Reading an interface: a nanobody against kinesin light chain

The target is kinesin light chain from the marine alga Emiliania huxleyi, possibly a single domain of it. Kinesin light chains help connect the kinesin motor to its cargo.

Target sequence: MQKHGHPDIATALNNLADTCYLQGALEEAERLQRELWSFQRERLGDGHPQTLKVMGILLPVTLTAQGRFAEAMGLCSEAGSQMDEHLGEMHPHTIAAAALREVLAAHALYSAPPPI

The site lies mostly on helices. Its greasy part includes I57, L58, V61, I95, A96, A98, A99 and L100, with acidic D18 and E102 also on helices. E89 and M90 sit in a loop beside them. A binder here meets oily surface dotted with negative charge.

The binder is a nanobody, a single antibody domain that usually grips with three loops, CDR1, CDR2 and CDR3. Its residues are numbered straight along the chain, not by an antibody scheme.

Starting binder: EVQLVESGGGLVQAGGSLRLSCAASGSVIGMGVVGWYRQAPGKQRVVVASIFSSGRIKYSNSVKGRFTISRDNAKNTVYLQMNSLKPEDTAVYYCWLWLTPYFEYWGQGTQVTVSS

Backbone model:
Amino acid sequence: MQKHGHPDIATALNNLADTCYLQGALEEAERLQRELWSFQRERLGDGHPQTLKVMGILLPVTLTAQGRFAEAMGLCSEAGSQMDEHLGEMHPHTIAAAALREVLAAHALYSAPPPI
Amino acid sequence: EVQLVESGGGLVQAGGSLRLSCAASGSVIGMGVVGWYRQAPGKQRVVVASIFSSGRIKYSNSVKGRFTISRDNAKNTVYLQMNSLKPEDTAVYYCWLWLTPYFEYWGQGTQVTVSS
């Protein structure tokens, strides 16, 4: 059962953050994604697929684009562990977080920004 | 724009084999994660096999030991060799490439039908 304010709040935050990211407004995208993460945690709980997607995929991608690779890896790795536990190895979010971790690890080794 | 084109689907008797191919329009198969999903009638699309940028491979438990994913980066192609096919494997199989949540690509799908 979802907690409801307006049912579109999460969708609106996500869409605006995506737009900001794609336009290069990365600080704004990050702020919106942190707001979305907080909203999803309250509404759906820490282990829900949509909460973990923000924590382990969306926000880390924005941090990566900002050059904040250690922070991105930290969130992606922590969320990835929770994805393994709550969603399983073959869940799309678990696989996406694992792929991102491999890109981040390769970047740290070679000191190059990941391609986007 | 990356395009993914699947081929190799068809009708096969239980116990038979098929080889699916997925050709990408760009040199991206070695990046992120590439793999195969399937969608059986009335069911959600689920991951079958994936191969990561590192070469690491994961299979769903339902296909482990029967299916083999591989890729040829020079041909921009990923393959799924499907052996010992069962009626439960009947589905539309989709090639899937994930680079980031903003650059995710799907093929149009190829039907695999396994008759008993």

All structures and binding effects described here are computed by a prediction model; none is a laboratory measurement. Each candidate is built on the working design, meaning the best one so far, and replaces it only if it is predicted to do better.

1. What does one hydroxyl group matter in CDR3? The candidate carries Y102F. In the working design, binder Y102 hydrogen-bonds to target D18 and lies against D18, Y21 and L22. The substitution is predicted to destabilize the complex by a large margin, so Y102 stays. The model no longer places the binder reliably, leaving no contacts to read for F102. Phenylalanine keeps the ring but has no hydroxyl, so the lost hydrogen bond to D18 is a likely part of the reason.

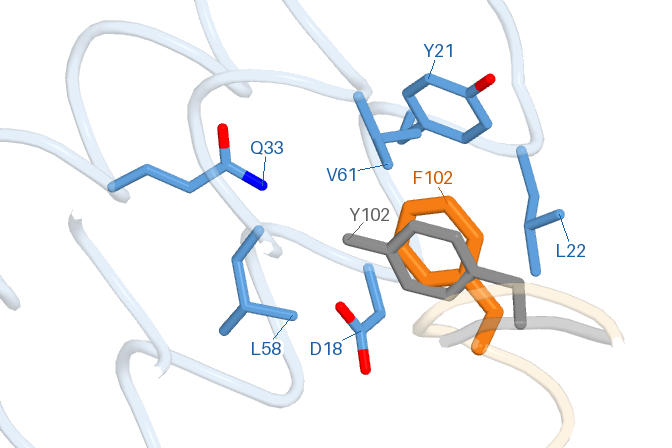
Y102F near target residues D18, Y21 and L22, with the old side chain in gray, the new one in orange and the target's residues in blue. Throughout, dashed lines are the polar contacts of just the one model drawn; the text goes by what most predictions agree on, which may be fewer bonds.

2. Can a residue at the rim of the site still matter? Y59L changes a CDR2 position where the tyrosine only grazes target M90. The modelled interaction gets stronger, and L59 joins the working design. Yet leucine makes the same slight contact with M90, and framework residue Y37 loses its contact with target P92. The contacts therefore do not explain the gain.

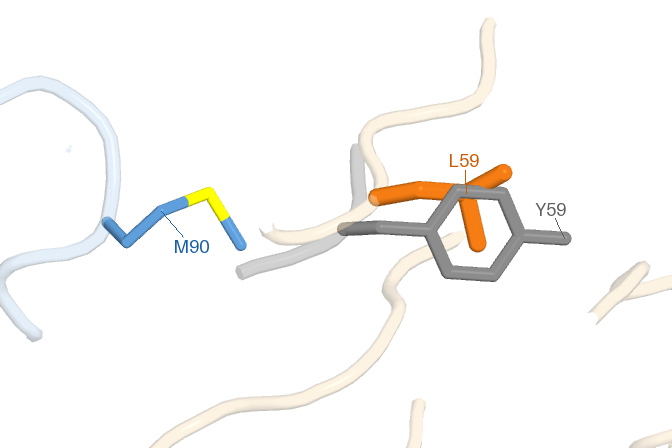
Y59L beside target residue M90.

3. Would a smaller aromatic ring serve as well in the middle of CDR3? The candidate has W98F. The tryptophan rests on target I57, A96 and A99. With phenylalanine the complex is predicted to be less stable, a clear loss, and W98 is kept. F98 touches only A96, although Y37 regains its contact with P92. The smaller side chain probably covers too little of this greasy surface.

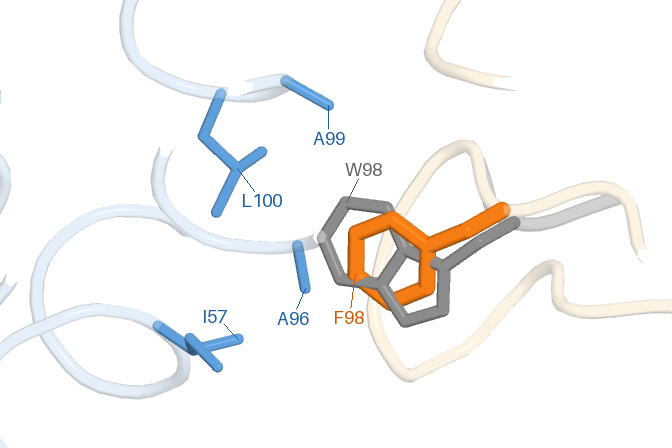
W98F near target residues I57, A96, A99 and L100.

4. Is any oily side chain good enough at the centre of CDR2? F52M swaps a flat ring for a flexible chain. F52 sits against target I95, A98, A99 and E102. The modelled interaction becomes much weaker, and the working design is unchanged. M52 still touches A98, A99 and E102 but loses I95. Nearby, S54 loses its backbone hydrogen bond to E102, and W98 loses A99. Methionine, though also hydrophobic, seems a poor stand-in for the aromatic ring.

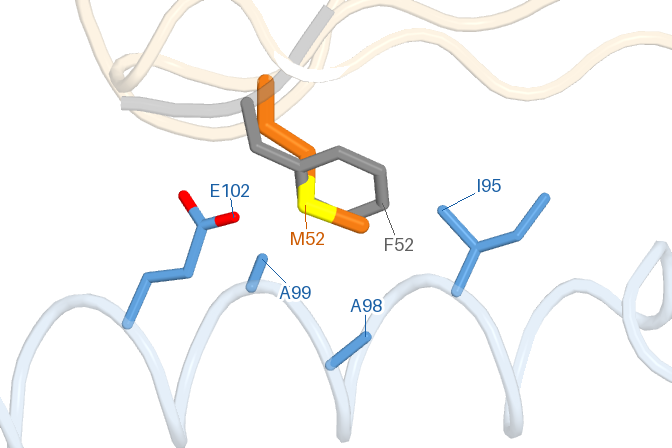
F52M near target residues I95, A98, A99 and E102.

5. What if three contact residues change together? This candidate combines F52Y, R56V and Y102T. F52 covers I95, A98, A99 and E102; R56 forms a salt bridge with E102; Y102 bonds to D18 and also touches Y21 and L22. Together the substitutions are predicted to destabilize the complex severely, and none is carried forward. No dependable binding position emerges, so the new contacts are unknown. Valine cannot form the salt bridge and threonine has no ring, but the damage cannot be divided among the three.

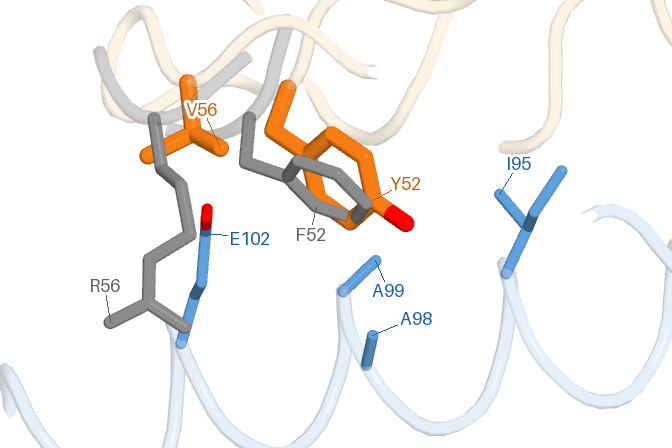
F52Y and R56V near target residues I95, A98, A99 and E102.

6. Must a lysine facing an acidic residue be kept? The candidate pairs K58Q in CDR2 with V34T in CDR1. K58 forms a salt bridge with target E89, while V34 has no steady contact with the target. The pair is predicted to stabilize the complex, and both substitutions enter the working design. Q58 gives up the salt bridge and lies against M90 instead; T34 still makes no steady contact. The prediction evidently tolerates losing that charge pair, but which substitution brings the gain is not resolved.

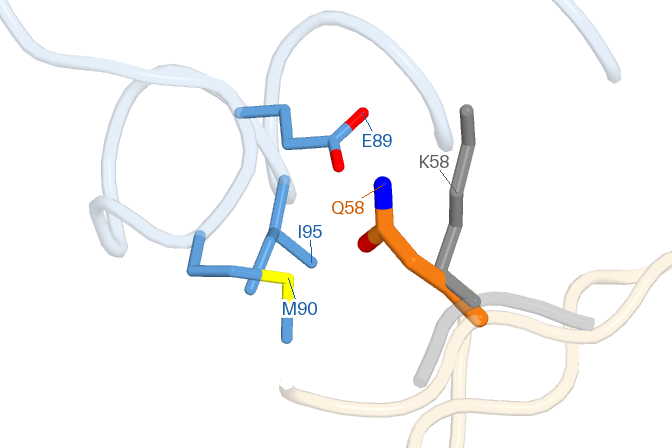
K58Q near target residues E89, M90 and I95.

7. Could two different hydrophobic side chains improve CDR2? Here F52V comes with Q58M. F52 has its usual neighbours I95, A98, A99 and E102, and Q58 rests on M90. The modelled interaction weakens greatly, and the working design stands. The binder also settles elsewhere on the target: V52 now touches A65, G67 and F69, while M58 meets F69, Y110 and S111. Valine is smaller than phenylalanine and has no ring, which may loosen the original hold, though Q58M could contribute too.

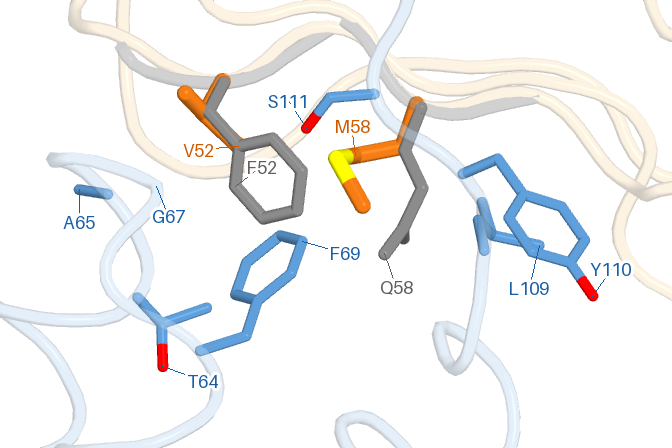
F52V and Q58M near target residues A65, G67, F69, Y110 and S111, with the old binder laid onto the new pose.

8. Do extra contacts from CDR1 help? G32Q is tried with L59S. G32 just grazes target A99, and L59 does the same to M90. The complex is predicted to be plainly less stable, so neither substitution is kept. Q32 does gain contacts: it lies against V103, and its side chain hydrogen-bonds to the backbone of P115. S59 still only grazes M90. Added contacts do not guarantee a better prediction, and these contacts do not show which substitution costs more.

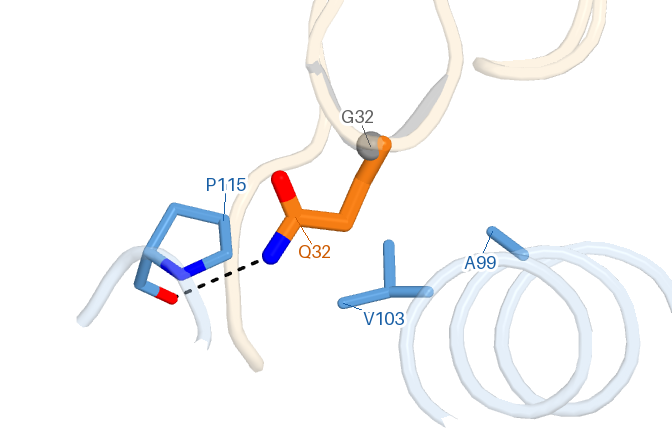
G32Q near target residues A99, V103 and P115.

9. If a ring suits position 52, would a larger one suit it better? F52W is tested alone, replacing the phenylalanine that touches I95, A98, A99 and E102. The prediction is of a much less stable complex, and F52 remains. The model finds no trustworthy placement, so W52 has no contacts to compare. Being aromatic is apparently not enough here; tryptophan's greater bulk may be the difficulty.

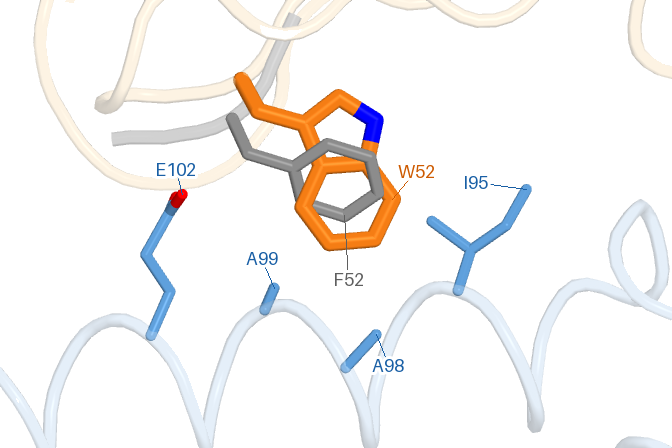
F52W near target residues I95, A98, A99 and E102.

10. Can small polar side chains replace larger ones in two loops? The candidate joins S53G and R56N in CDR2 with Y102S in CDR3. S53 brushes E102 and V103, R56 holds E102 through a salt bridge, and Y102 bonds to D18 beside Y21 and L22. The modelled interaction gets far weaker, leaving the working design as it was. With the binder's position uncertain, no new contacts can be assigned. Asparagine lacks arginine's positive charge and serine lacks tyrosine's ring; either loss could matter, but neither is isolated.

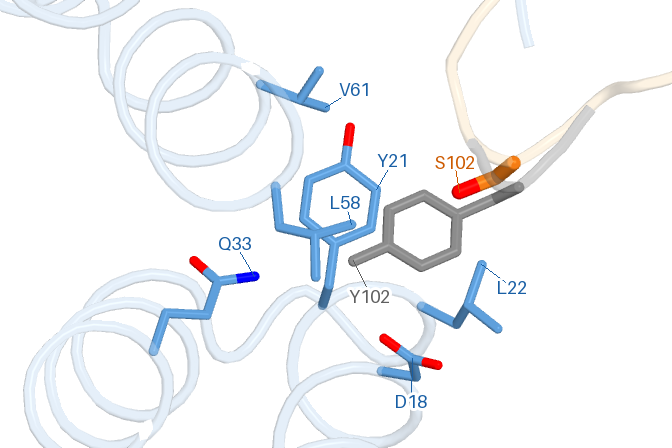
Y102S near target residues D18, Y21 and L22, with the variant laid onto the earlier design's pose.

11. What happens at loop positions that do not touch the target? G55S in CDR2 is combined with F103M in CDR3. Neither original residue has a steady target contact. Predicted stability is essentially unchanged, and the working design keeps G55 and F103. S55 remains without a steady contact, while M103 only skims I116. That faint touch fits the lack of a clear effect.

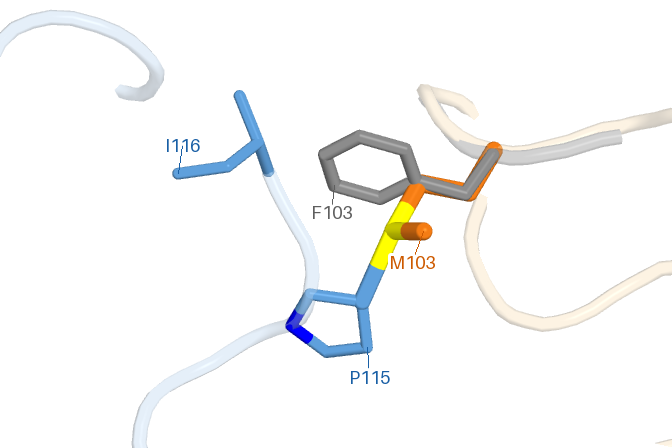
F103M near target residues P115 and I116.

12. Does a glycine in CDR1 need to stay a glycine? G30S adds a small polar side chain where the old residue makes no steady target contact. The modelled interaction holds level, so the substitution is not adopted. S30 makes no steady contact either, which is consistent with so little change.

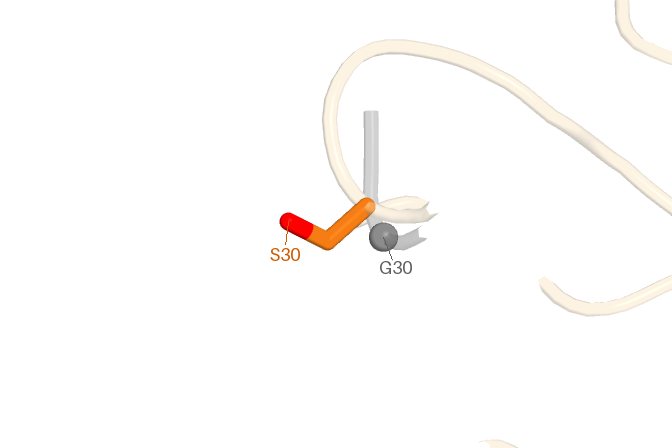
G30S in CDR1, with no target residue close enough to be drawn.

13. Next door, does the shape of a greasy side chain count? I29L exchanges two hydrophobic residues of similar size; I29 has no steady contact with the target. Again there is no meaningful predicted change, and I29 stays in the working design. L29 is equally out of contact, so a small effect is unsurprising.

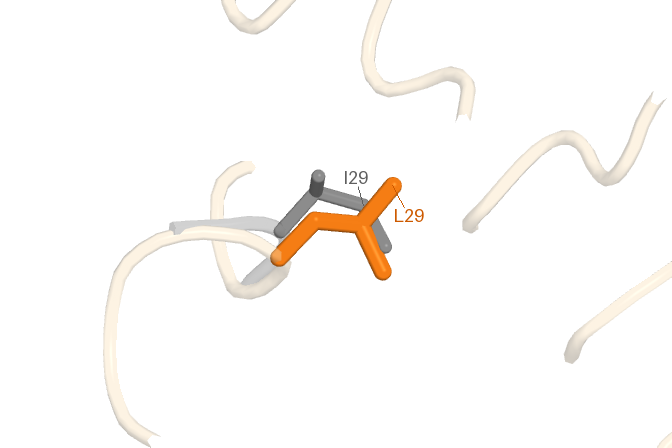
I29L in CDR1, with no target residue close enough to be drawn.

14. Can CDR3 be made oilier where it meets the helices? This candidate has P101L and Y102F, together with L59G in CDR2. P101 touches target I57, L58 and V61; Y102 bonds to D18 and touches Y21 and L22; L59 grazes M90. The combination is predicted to destabilize the complex heavily, and all three are dropped. The binding position becomes unreliable, so the new contacts cannot be judged. Y102F was already very damaging alone, so this result says little about P101L or L59G.

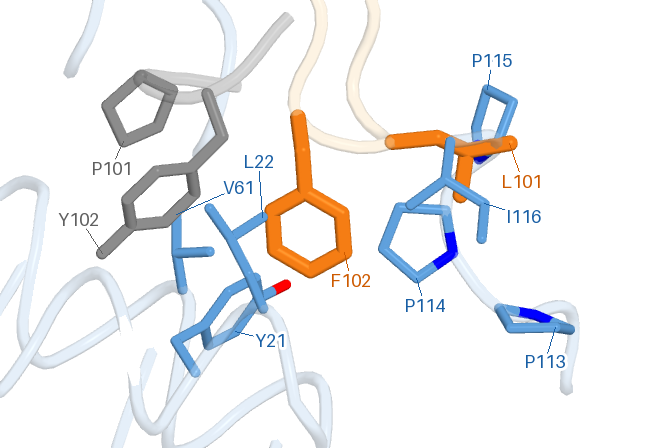
P101L and Y102F near target residues Y21, L22, V61 and P113 to I116, with the variant laid onto the earlier design's pose.

15. Might tryptophan work at position 102? Y102W arrives with S54G and L59R. Y102 bonds to D18 and touches Y21 and L22; S54 hydrogen-bonds to E102 through both backbone and side chain; L59 grazes M90. The modelled interaction is much weaker, and the working design does not change. W102 actually keeps the old contacts and adds L58 and V61. G54 retains only the backbone bond, and R59 still grazes M90. Losing the S54 side-chain bond may contribute, but the contacts do not settle the cause.

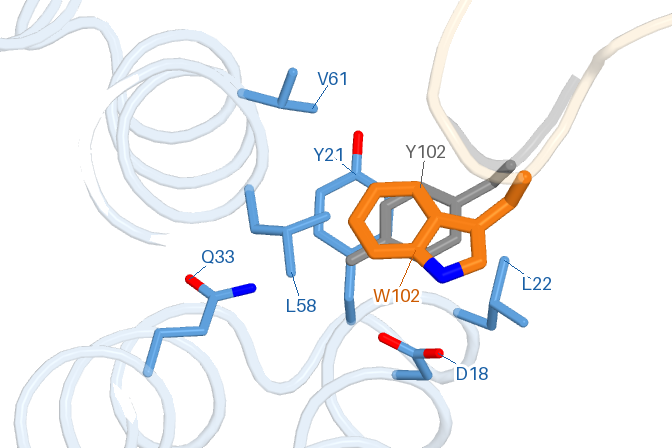
Y102W near target residues D18, Y21, L22, L58 and V61.

16. Can substitutions away from the target add up? I29L and G30S return together, now with T100S in CDR3. None of the three original residues makes a steady target contact. This set is predicted to stabilize the complex, and all three are carried into the working design. L29, S30 and S100 still have no steady contacts, so the interface offers no explanation. I29L and G30S each did little alone, but T100S was not tested by itself, so the gain may come from it or from the combination.

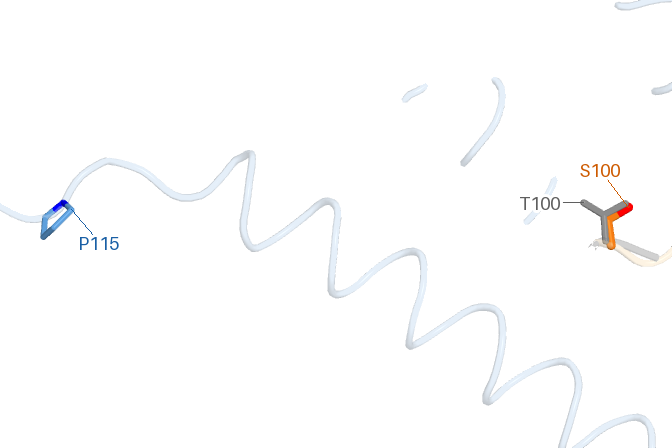
T100S near target residue P115.

The best design overall is this last one. It carries Y59L, V34T, K58Q, I29L, G30S and T100S, and is predicted to bind far better than the starting binder. Its modelled interface is confident, and Y102 now hydrogen-bonds to Q33 as well as D18.

Final binder: EVQLVESGGGLVQAGGSLRLSCAASGSVLSMGVTGWYRQAPGKQRVVVASIFSSGRIQLSNSVKGRFTISRDNAKNTVYLQMNSLKPEDTAVYYCWLWLSPYFEYWGQGTQVTVSS

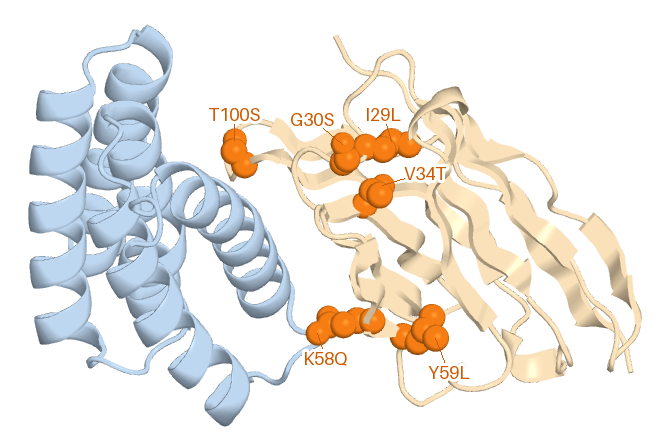
The whole final complex, with the target in pale blue, the binder in pale orange and the side chains that differ from the start as orange spheres.

What does this target want from a binder? The predictions favor a phenylalanine at position 52, facing I95, A98, A99 and E102. Methionine and tryptophan each fail there alone, and tyrosine and valine fail in combinations. At 102 they favor tyrosine, which offers both a ring and a hydroxyl near D18, Y21 and L22. Phenylalanine alone is very costly, while threonine, serine and tryptophan appear only in losing combinations. Position 98 calls for a broad aromatic side chain, with tryptophan preferred to phenylalanine over the greasy helices.

Around this core, R56 and S54 address the acidic E102, and keeping a positive charge at 56 and a hydrogen-bonding side chain at 54 is sensible, though neither was tested alone. P101, V33, V47 and W96 supply further hydrophobic contact; P101 was changed only in a combination, and the other three never were. At the rim, leucine at 59 is favored over tyrosine, and glutamine at 58 is acceptable beside M90, its benefit unseparated from V34T. What to avoid is trimming or enlarging F52, removing the hydroxyl of Y102, or trusting a new contact, such as those of Q32, to mean a better binder.